# Mutations in a minibinder against NADH-quinone oxidoreductase subunit C

Target, bacterial NADH-quinone oxidoreductase subunit C: MLCFPSLYILYFPFRLPFYGRSFMGFENLAKLMKTYFGVEAEEYPQNRTAKTYLFKIQPEHIREVAKLLKENGFNFFHTLAPVDYSPKGRELELNYFFENLEEKVWVVIRTEIPLDNPEIDSIHDIYPALEACEREEWEKFGIQFKGHPRLKPMLLDDTLQGKWVQRKSYIPKPHRK

Starting binder: QSRIDELKKIDKEGPKSYRRPALLEIIYLYIKSGDDEKADKYAEKFVDKYPETYDEPKEDSLKTVLNFIKELNQ

Predicted starting complex, target first:
Amino acid sequence: MLCFPSLYILYFPFRLPFYGRSFMGFENLAKLMKTYFGVEAEEYPQNRTAKTYLFKIQPEHIREVAKLLKENGFNFFHTLAPVDYSPKGRELELNYFFENLEEKVWVVIRTEIPLDNPEIDSIHDIYPALEACEREEWEKFGIQFKGHPRLKPMLLDDTLQGKWVQRKSYIPKPHRK
Amino acid sequence: QSRIDELKKIDKEGPKSYRRPALLEIIYLYIKSGDDEKADKYAEKFVDKYPETYDEPKEDSLKTVLNFIKELNQ
């Protein structure tokens, strides 16, 4: 019974009206983030290319937040930048960079996942450009992007295919961390 | 109504990260059904539970969350 009520909230009754442009874009995104998730926009001065705001979210909300971004004109995905805080921290920090090209505003979505079992829902279906980034970060950090259709070792698949056929009951991770 | 009952369970015993959005959807569904008394009840619960949402006194925050949800429905 632990469903995603925020998905339900976002799909039907809380979809943005396409008629209210004064309620679209960054301002509306910030209102939604604060009301639904209790998350404030923080200034992100490290990005000198454009005015940039940071939202720190819980990782289980990544899909809902991605949908809110898309609905508010953040159609352009720039990059995904993980930060590993080991050995002092036990978390992997994920930073997703998006832009609203019309407003010339960037948003960074920051979330933290445990290093010992790094999982987060994939958003490649919302932002197709993320497919390659999620695959790269899986290869680098072992992050399981749940729902990603192509989480396989790209180079190892051809080279080690015979080894895996012999060991069908065991699927090793692409690298150890 | 059965959706509202599910959302009440999520608010009461669901994962903490889903409880906040669940309360907001309860308010929305009562507004949509025309039950303003229950919408106000759950708006008050939301503001009591999450007083930091709108850096405002409680009475102003009640108006703010109700207006925000009504605007989303337009």

Every structure and binding outcome here comes from computation, and none has been measured.

## Phe68Leu + Leu72Ile

This candidate is predicted to engage the target more strongly than its parent, the starting binder. In the binder's fourth helix, Leu68 keeps phenylalanine's contacts with target Leu32 and Thr35 but gives up Tyr36. As the binder settles differently, position 72 trades target Phe14 for Tyr36. Smaller or reshaped hydrophobic side chains may fit this target helix better, though neither mutation can be credited alone. The candidate becomes the parent.

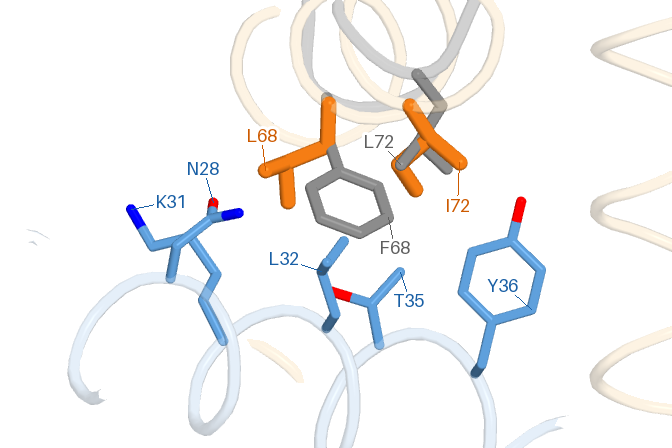
Phe68Leu + Leu72Ile near target Leu32, Thr35 and Tyr36, with old side chains gray, new ones orange and target residues blue. Here and below, any dashes link polar atoms that lie close in one sampled model; a bond that most other predictions lack is treated as absent in the text.

## Leu24Val

The computed verdict on Leu24Val is that it stabilizes binding. Valine, in the binder's second helix, rests against target Thr35 and Tyr36 just as leucine does. The binder moves, however, and its Pro21 gains contact with target Tyr36, suggesting that the shorter side chain lets this helix seat better. Val24 is carried forward.

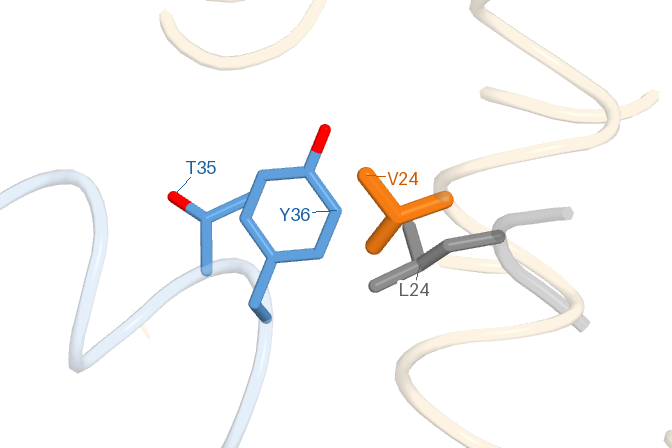
Leu24Val beside target Thr35 and Tyr36.

## Arg20Lys + Leu68Tyr

Given these mutations, predicted binding drops sharply, and no reliable complex emerges. In the parent, binder Arg20 hydrogen-bonds to the backbone of target Lys34 and Thr35 and lies along Tyr36, Phe37 and Gly38. Lysine keeps the charge but lacks arginine's broad, flat set of donors. Tyrosine at binder position 68 could also crowd target Lys31, Leu32 and Thr35. Either might be responsible, and the parent stays.

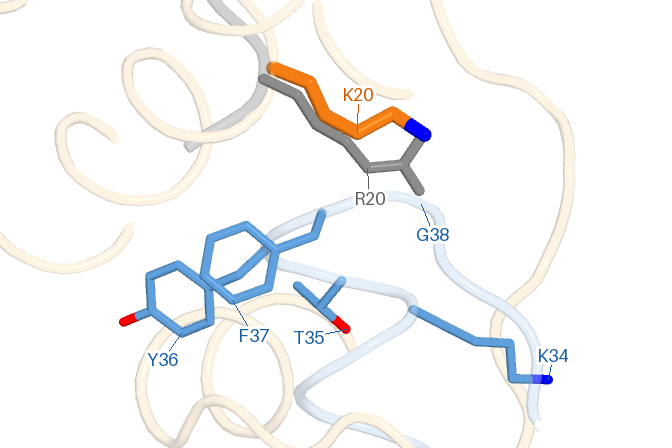
Arg20Lys, laid onto the parent's pose, near target Lys34, Thr35, Tyr36, Phe37 and Gly38.

## Tyr54Phe

This candidate's modelled affinity appears far lower than the parent's. Tyr54, in a binder loop, hydrogen-bonds to target Thr35, which phenylalanine only grazes. The binder repositions, its Tyr18 reaching target Ile9 while its Pro21 leaves target Tyr36. Since only a hydroxyl is removed, that hydrogen bond probably helps anchor the loop. Tyr54 is retained.

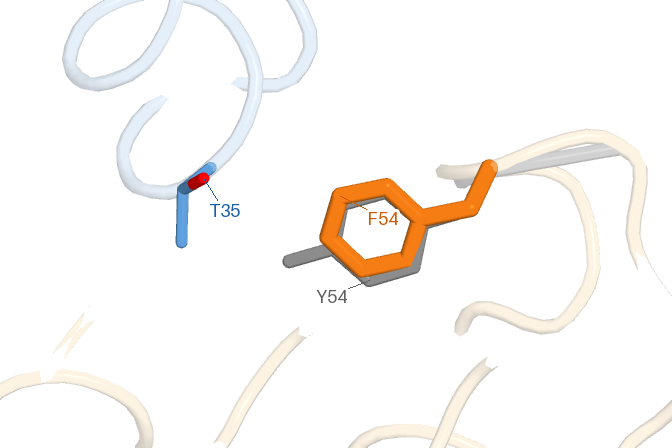
Tyr54Phe beside target Thr35.

## Val24Leu + Thr53Gln

If these mutations were made, binding would be expected to suffer badly. The candidate has no dependable placement on the target. Binder position 24 reverts to the leucine that fared less well against target Thr35 and Tyr36. In the loop, a long, flexible glutamine replaces the compact Thr53 that leans on target Lys34. Both could contribute, and neither is kept.

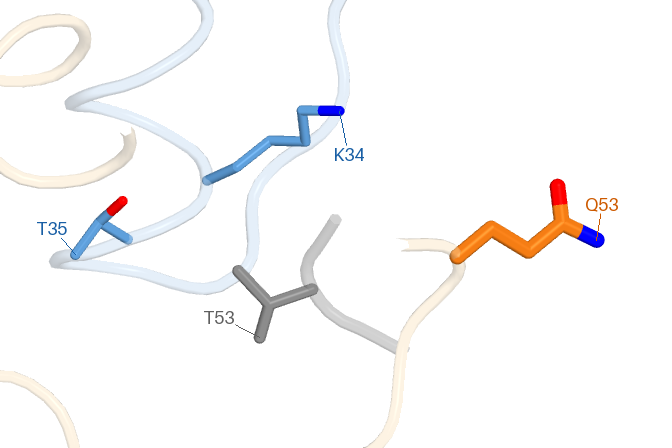
Thr53Gln, laid onto the parent's pose, near target Lys34 and Thr35.

## Thr53Ser

With Thr53Ser, the binder is computed to bind much more weakly than the parent. Position 53 exchanges its packing against target Lys34 for a backbone hydrogen bond to that residue. In the altered arrangement, binder Pro21 loses target Tyr36 and binder Leu68 loses target Thr35. Threonine's compact, branched shape may steady the loop in a way serine cannot. Thr53 stays.

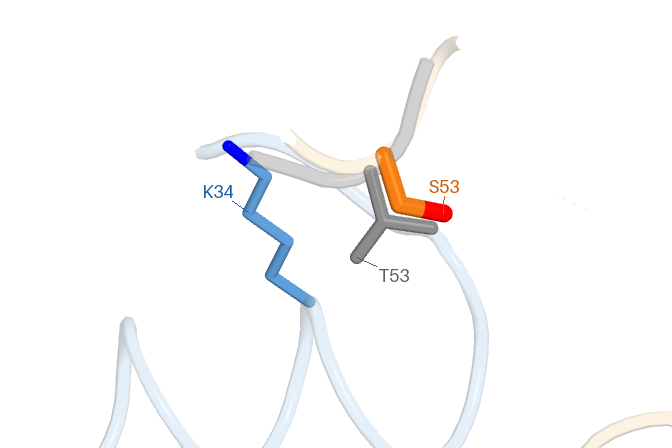
Thr53Ser beside target Lys34.

## Val65Leu + Ile69Met

This candidate is modelled as engaging the target more strongly than the parent. Both positions lie in the binder's fourth helix. Leu65, like valine, only brushes target Thr35. Met69 lightly reaches target Leu32, Thr35 and Tyr36, where isoleucine has no consistent contact. Binder Glu25 also gains a hydrogen bond to target Tyr36. The longer side chains may fill the edge of the interface, but their contributions cannot be separated. Both are carried forward.

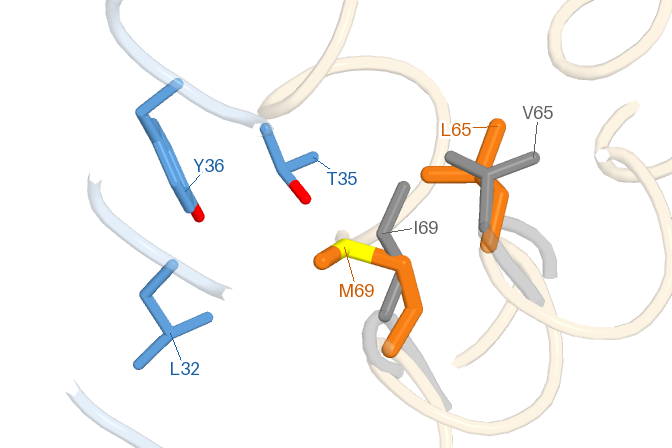
Val65Leu + Ile69Met near target Leu32, Thr35 and Tyr36.

## Val24Pro + Tyr54Ile

The predicted verdict on this pair is strongly destabilizing for binding. Binder Pro24 still meets target Thr35 and Tyr36, though proline can distort a helix. Binder Ile54 loses both the hydrogen bond and the packing that tyrosine makes with target Thr35. After the binder shifts, its Thr53 rests on target Thr35 and its Met69 on Tyr36, evidently without compensating. The result agrees with Tyr54Phe, although proline may share the blame. The parent is unchanged.

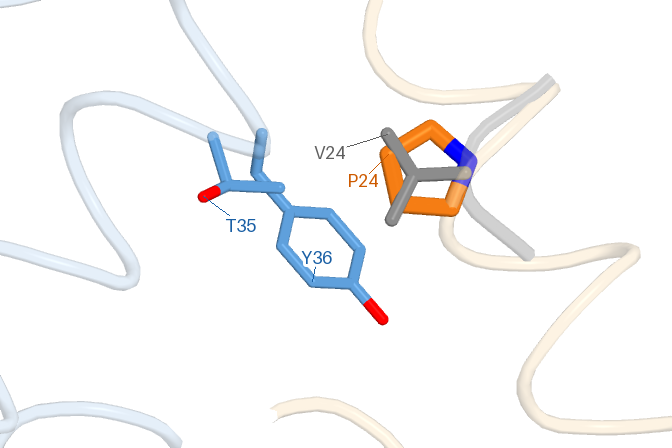
Val24Pro beside target Thr35 and Tyr36.

## Phe46Glu + Leu65Phe

Computed binding falls steeply with these mutations, leaving no trustworthy bound structure. In the parent, Phe46 from the binder's third helix sits against target Thr35, with binder Leu65 just in reach of the same residue. Glutamate puts a charge in place of a hydrophobic ring, while phenylalanine at 65 adds rigid bulk. Either could disturb the contact or the binder's own fold. Neither is adopted.

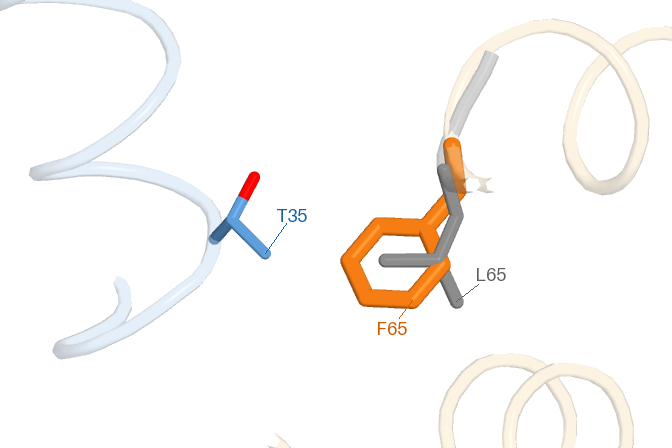
Leu65Phe, laid onto the parent's pose, near target Thr35.

## Phe46Met + Glu71Asp

Predicted affinity here seems far below the parent's, again without a credible complex. Methionine keeps binder position 46 hydrophobic but removes the ring that meets target Thr35. Binder Glu71 only skims target Asn28, and aspartate is shorter and less suited to a helix. Losing the ring is a plausible cause, but this pair does not isolate it. The parent stands.

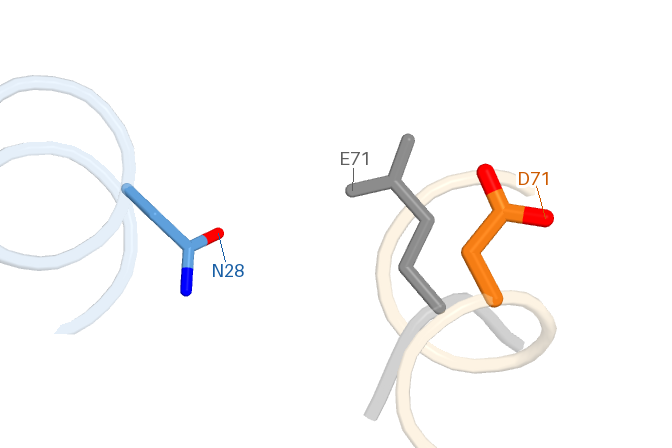
Glu71Asp, laid onto the parent's pose, near target Asn28.

## Pro21Val + Glu25Arg

Making these second-helix mutations would probably compromise binding, according to the prediction. Binder Val21 keeps proline's contact with target Phe37 and adds Tyr36. Binder Arg25 forms a salt bridge with target Glu64 in place of glutamate's hydrogen bond to Tyr36, and the binder moves. The new contacts may not repay that lost bond, or proline may matter to the helix's shape. Both mutations are dropped.

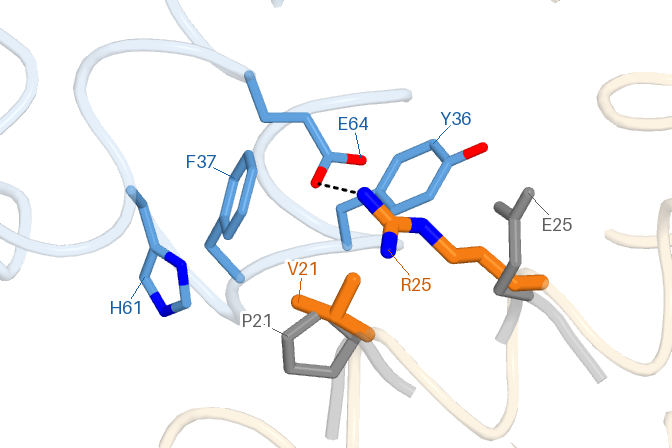
Pro21Val + Glu25Arg near target Tyr36, Phe37, His61 and Glu64.

## Tyr18Asp + Met69Tyr

This candidate is expected to bind far more weakly than the parent, and its position on the target is unresolved. Binder Tyr18 lies against target Glu60 and His61, so aspartate removes a broad surface and brings a negative charge near Glu60. Binder Tyr69 may be too bulky where methionine lightly meets target Leu32, Thr35 and Tyr36. The two effects are inseparable, and the parent remains.

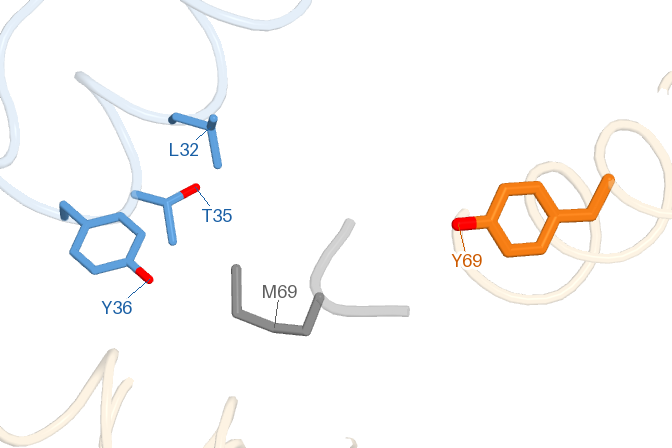
Met69Tyr, laid onto the parent's pose, near target Leu32, Thr35 and Tyr36.

## Ser17Ala + Val24Leu

In the prediction, this candidate engages the target much less strongly than the parent. Binder Ala17 keeps the backbone hydrogen bond to target His61 and touches Glu60, but loses serine's hydrogen bond to it. Binder Leu24 still contacts target Thr35 and Tyr36. As the binder shifts, its Tyr18, Pro21 and Glu25 lose target His61, Phe37 and Tyr36, respectively. The missing hydroxyl and the longer leucine could both unseat the second helix. Neither is kept.

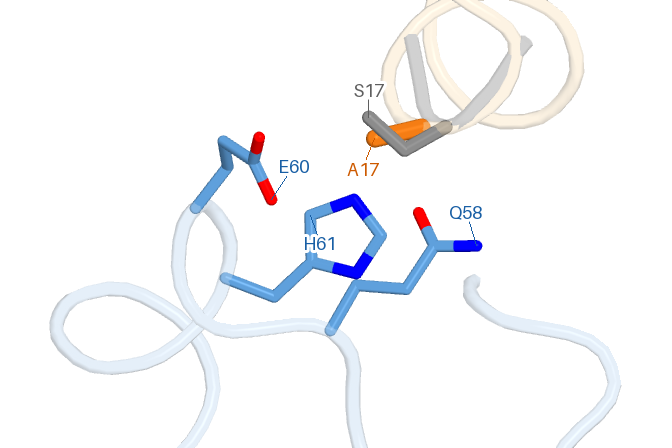
Ser17Ala near target Gln58, Glu60 and His61.

## Phe46Leu

The modelled verdict on Phe46Leu is that it greatly destabilizes binding. Leucine makes no lasting target contact where phenylalanine meets target Thr35, and the binder adopts a different orientation. Together with the glutamate and methionine candidates, this suggests that hydrophobicity is not enough at binder position 46 and that the ring's size or shape matters. Phe46 stays.

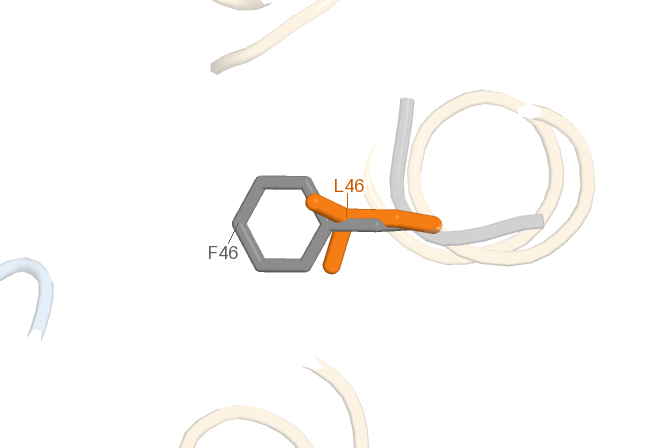
Phe46Leu, with no target residue close enough to be drawn.

## Leu65Met + Ile72Asn

Given these mutations, predicted binding rises. Binder Met65 makes a firmer contact with target Thr35 than leucine does. Binder Asn72 keeps isoleucine's contact with target Leu32 and adds a hydrogen bond to target Asn28. The binder adjusts, and its Arg20 leaves target Gly38. Flexible reach at 65 and an amide facing a polar residue at 72 both plausibly help, though neither is tested alone. Both are carried forward.

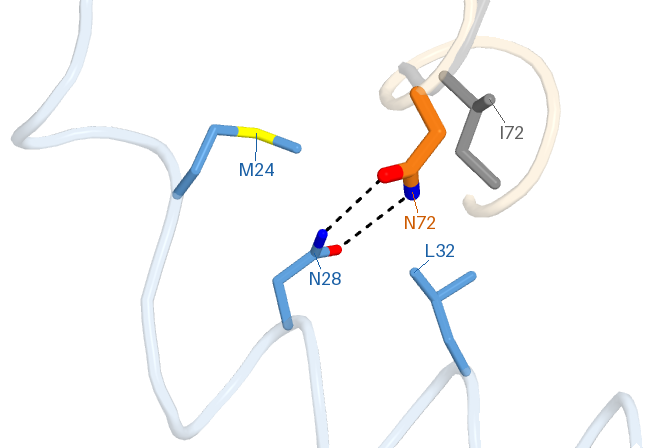
Ile72Asn near target Met24, Asn28 and Leu32.

## The resulting design

This last candidate is the best overall, with a confidently modelled interface and far better predicted binding than the start. Its net changes are Leu24Val + Val65Met + Phe68Leu + Ile69Met + Leu72Asn.

Final binder: QSRIDELKKIDKEGPKSYRRPALVEIIYLYIKSGDDEKADKYAEKFVDKYPETYDEPKEDSLKTMLNLMKENNQ

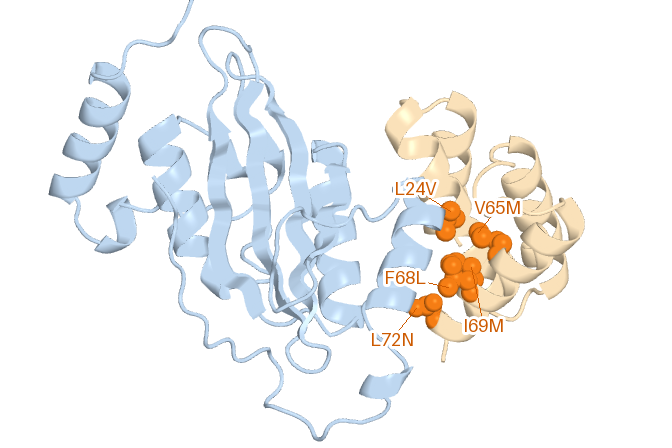
The final complex, with the target pale blue, the binder pale orange and side chains that differ from the start as orange spheres.

## What the predictions favor

The interface centers on the helical target surface from Asn28 to Phe37, especially Thr35. Single mutations give the clearest guidance. The predictions favor a binder with small, branched Val24 against target Thr35 and Tyr36, the Phe46 ring and Tyr54 hydroxyl at target Thr35, and Thr53 beside target Lys34.

Support for the other positions comes from paired mutations. In the binder's second helix, the predictions favor keeping Ser17 and Tyr18 at target Glu60 and His61, Arg20 bonded to the backbone of target Lys34 and Thr35, Pro21 against target Phe37, and Glu25 bonded to target Tyr36. In the fourth helix, they favor flexible methionines at 65 and 69, Leu68 against target Lys31 and Leu32, and polar Asn72 facing target Asn28.

They disfavor even conservative trimming at binder positions 46, 53 and 54, and a return to leucine at 24. Introducing an aromatic ring at 65, 68 or 69 also looks risky, although each such mutation comes with another that could explain the predicted loss.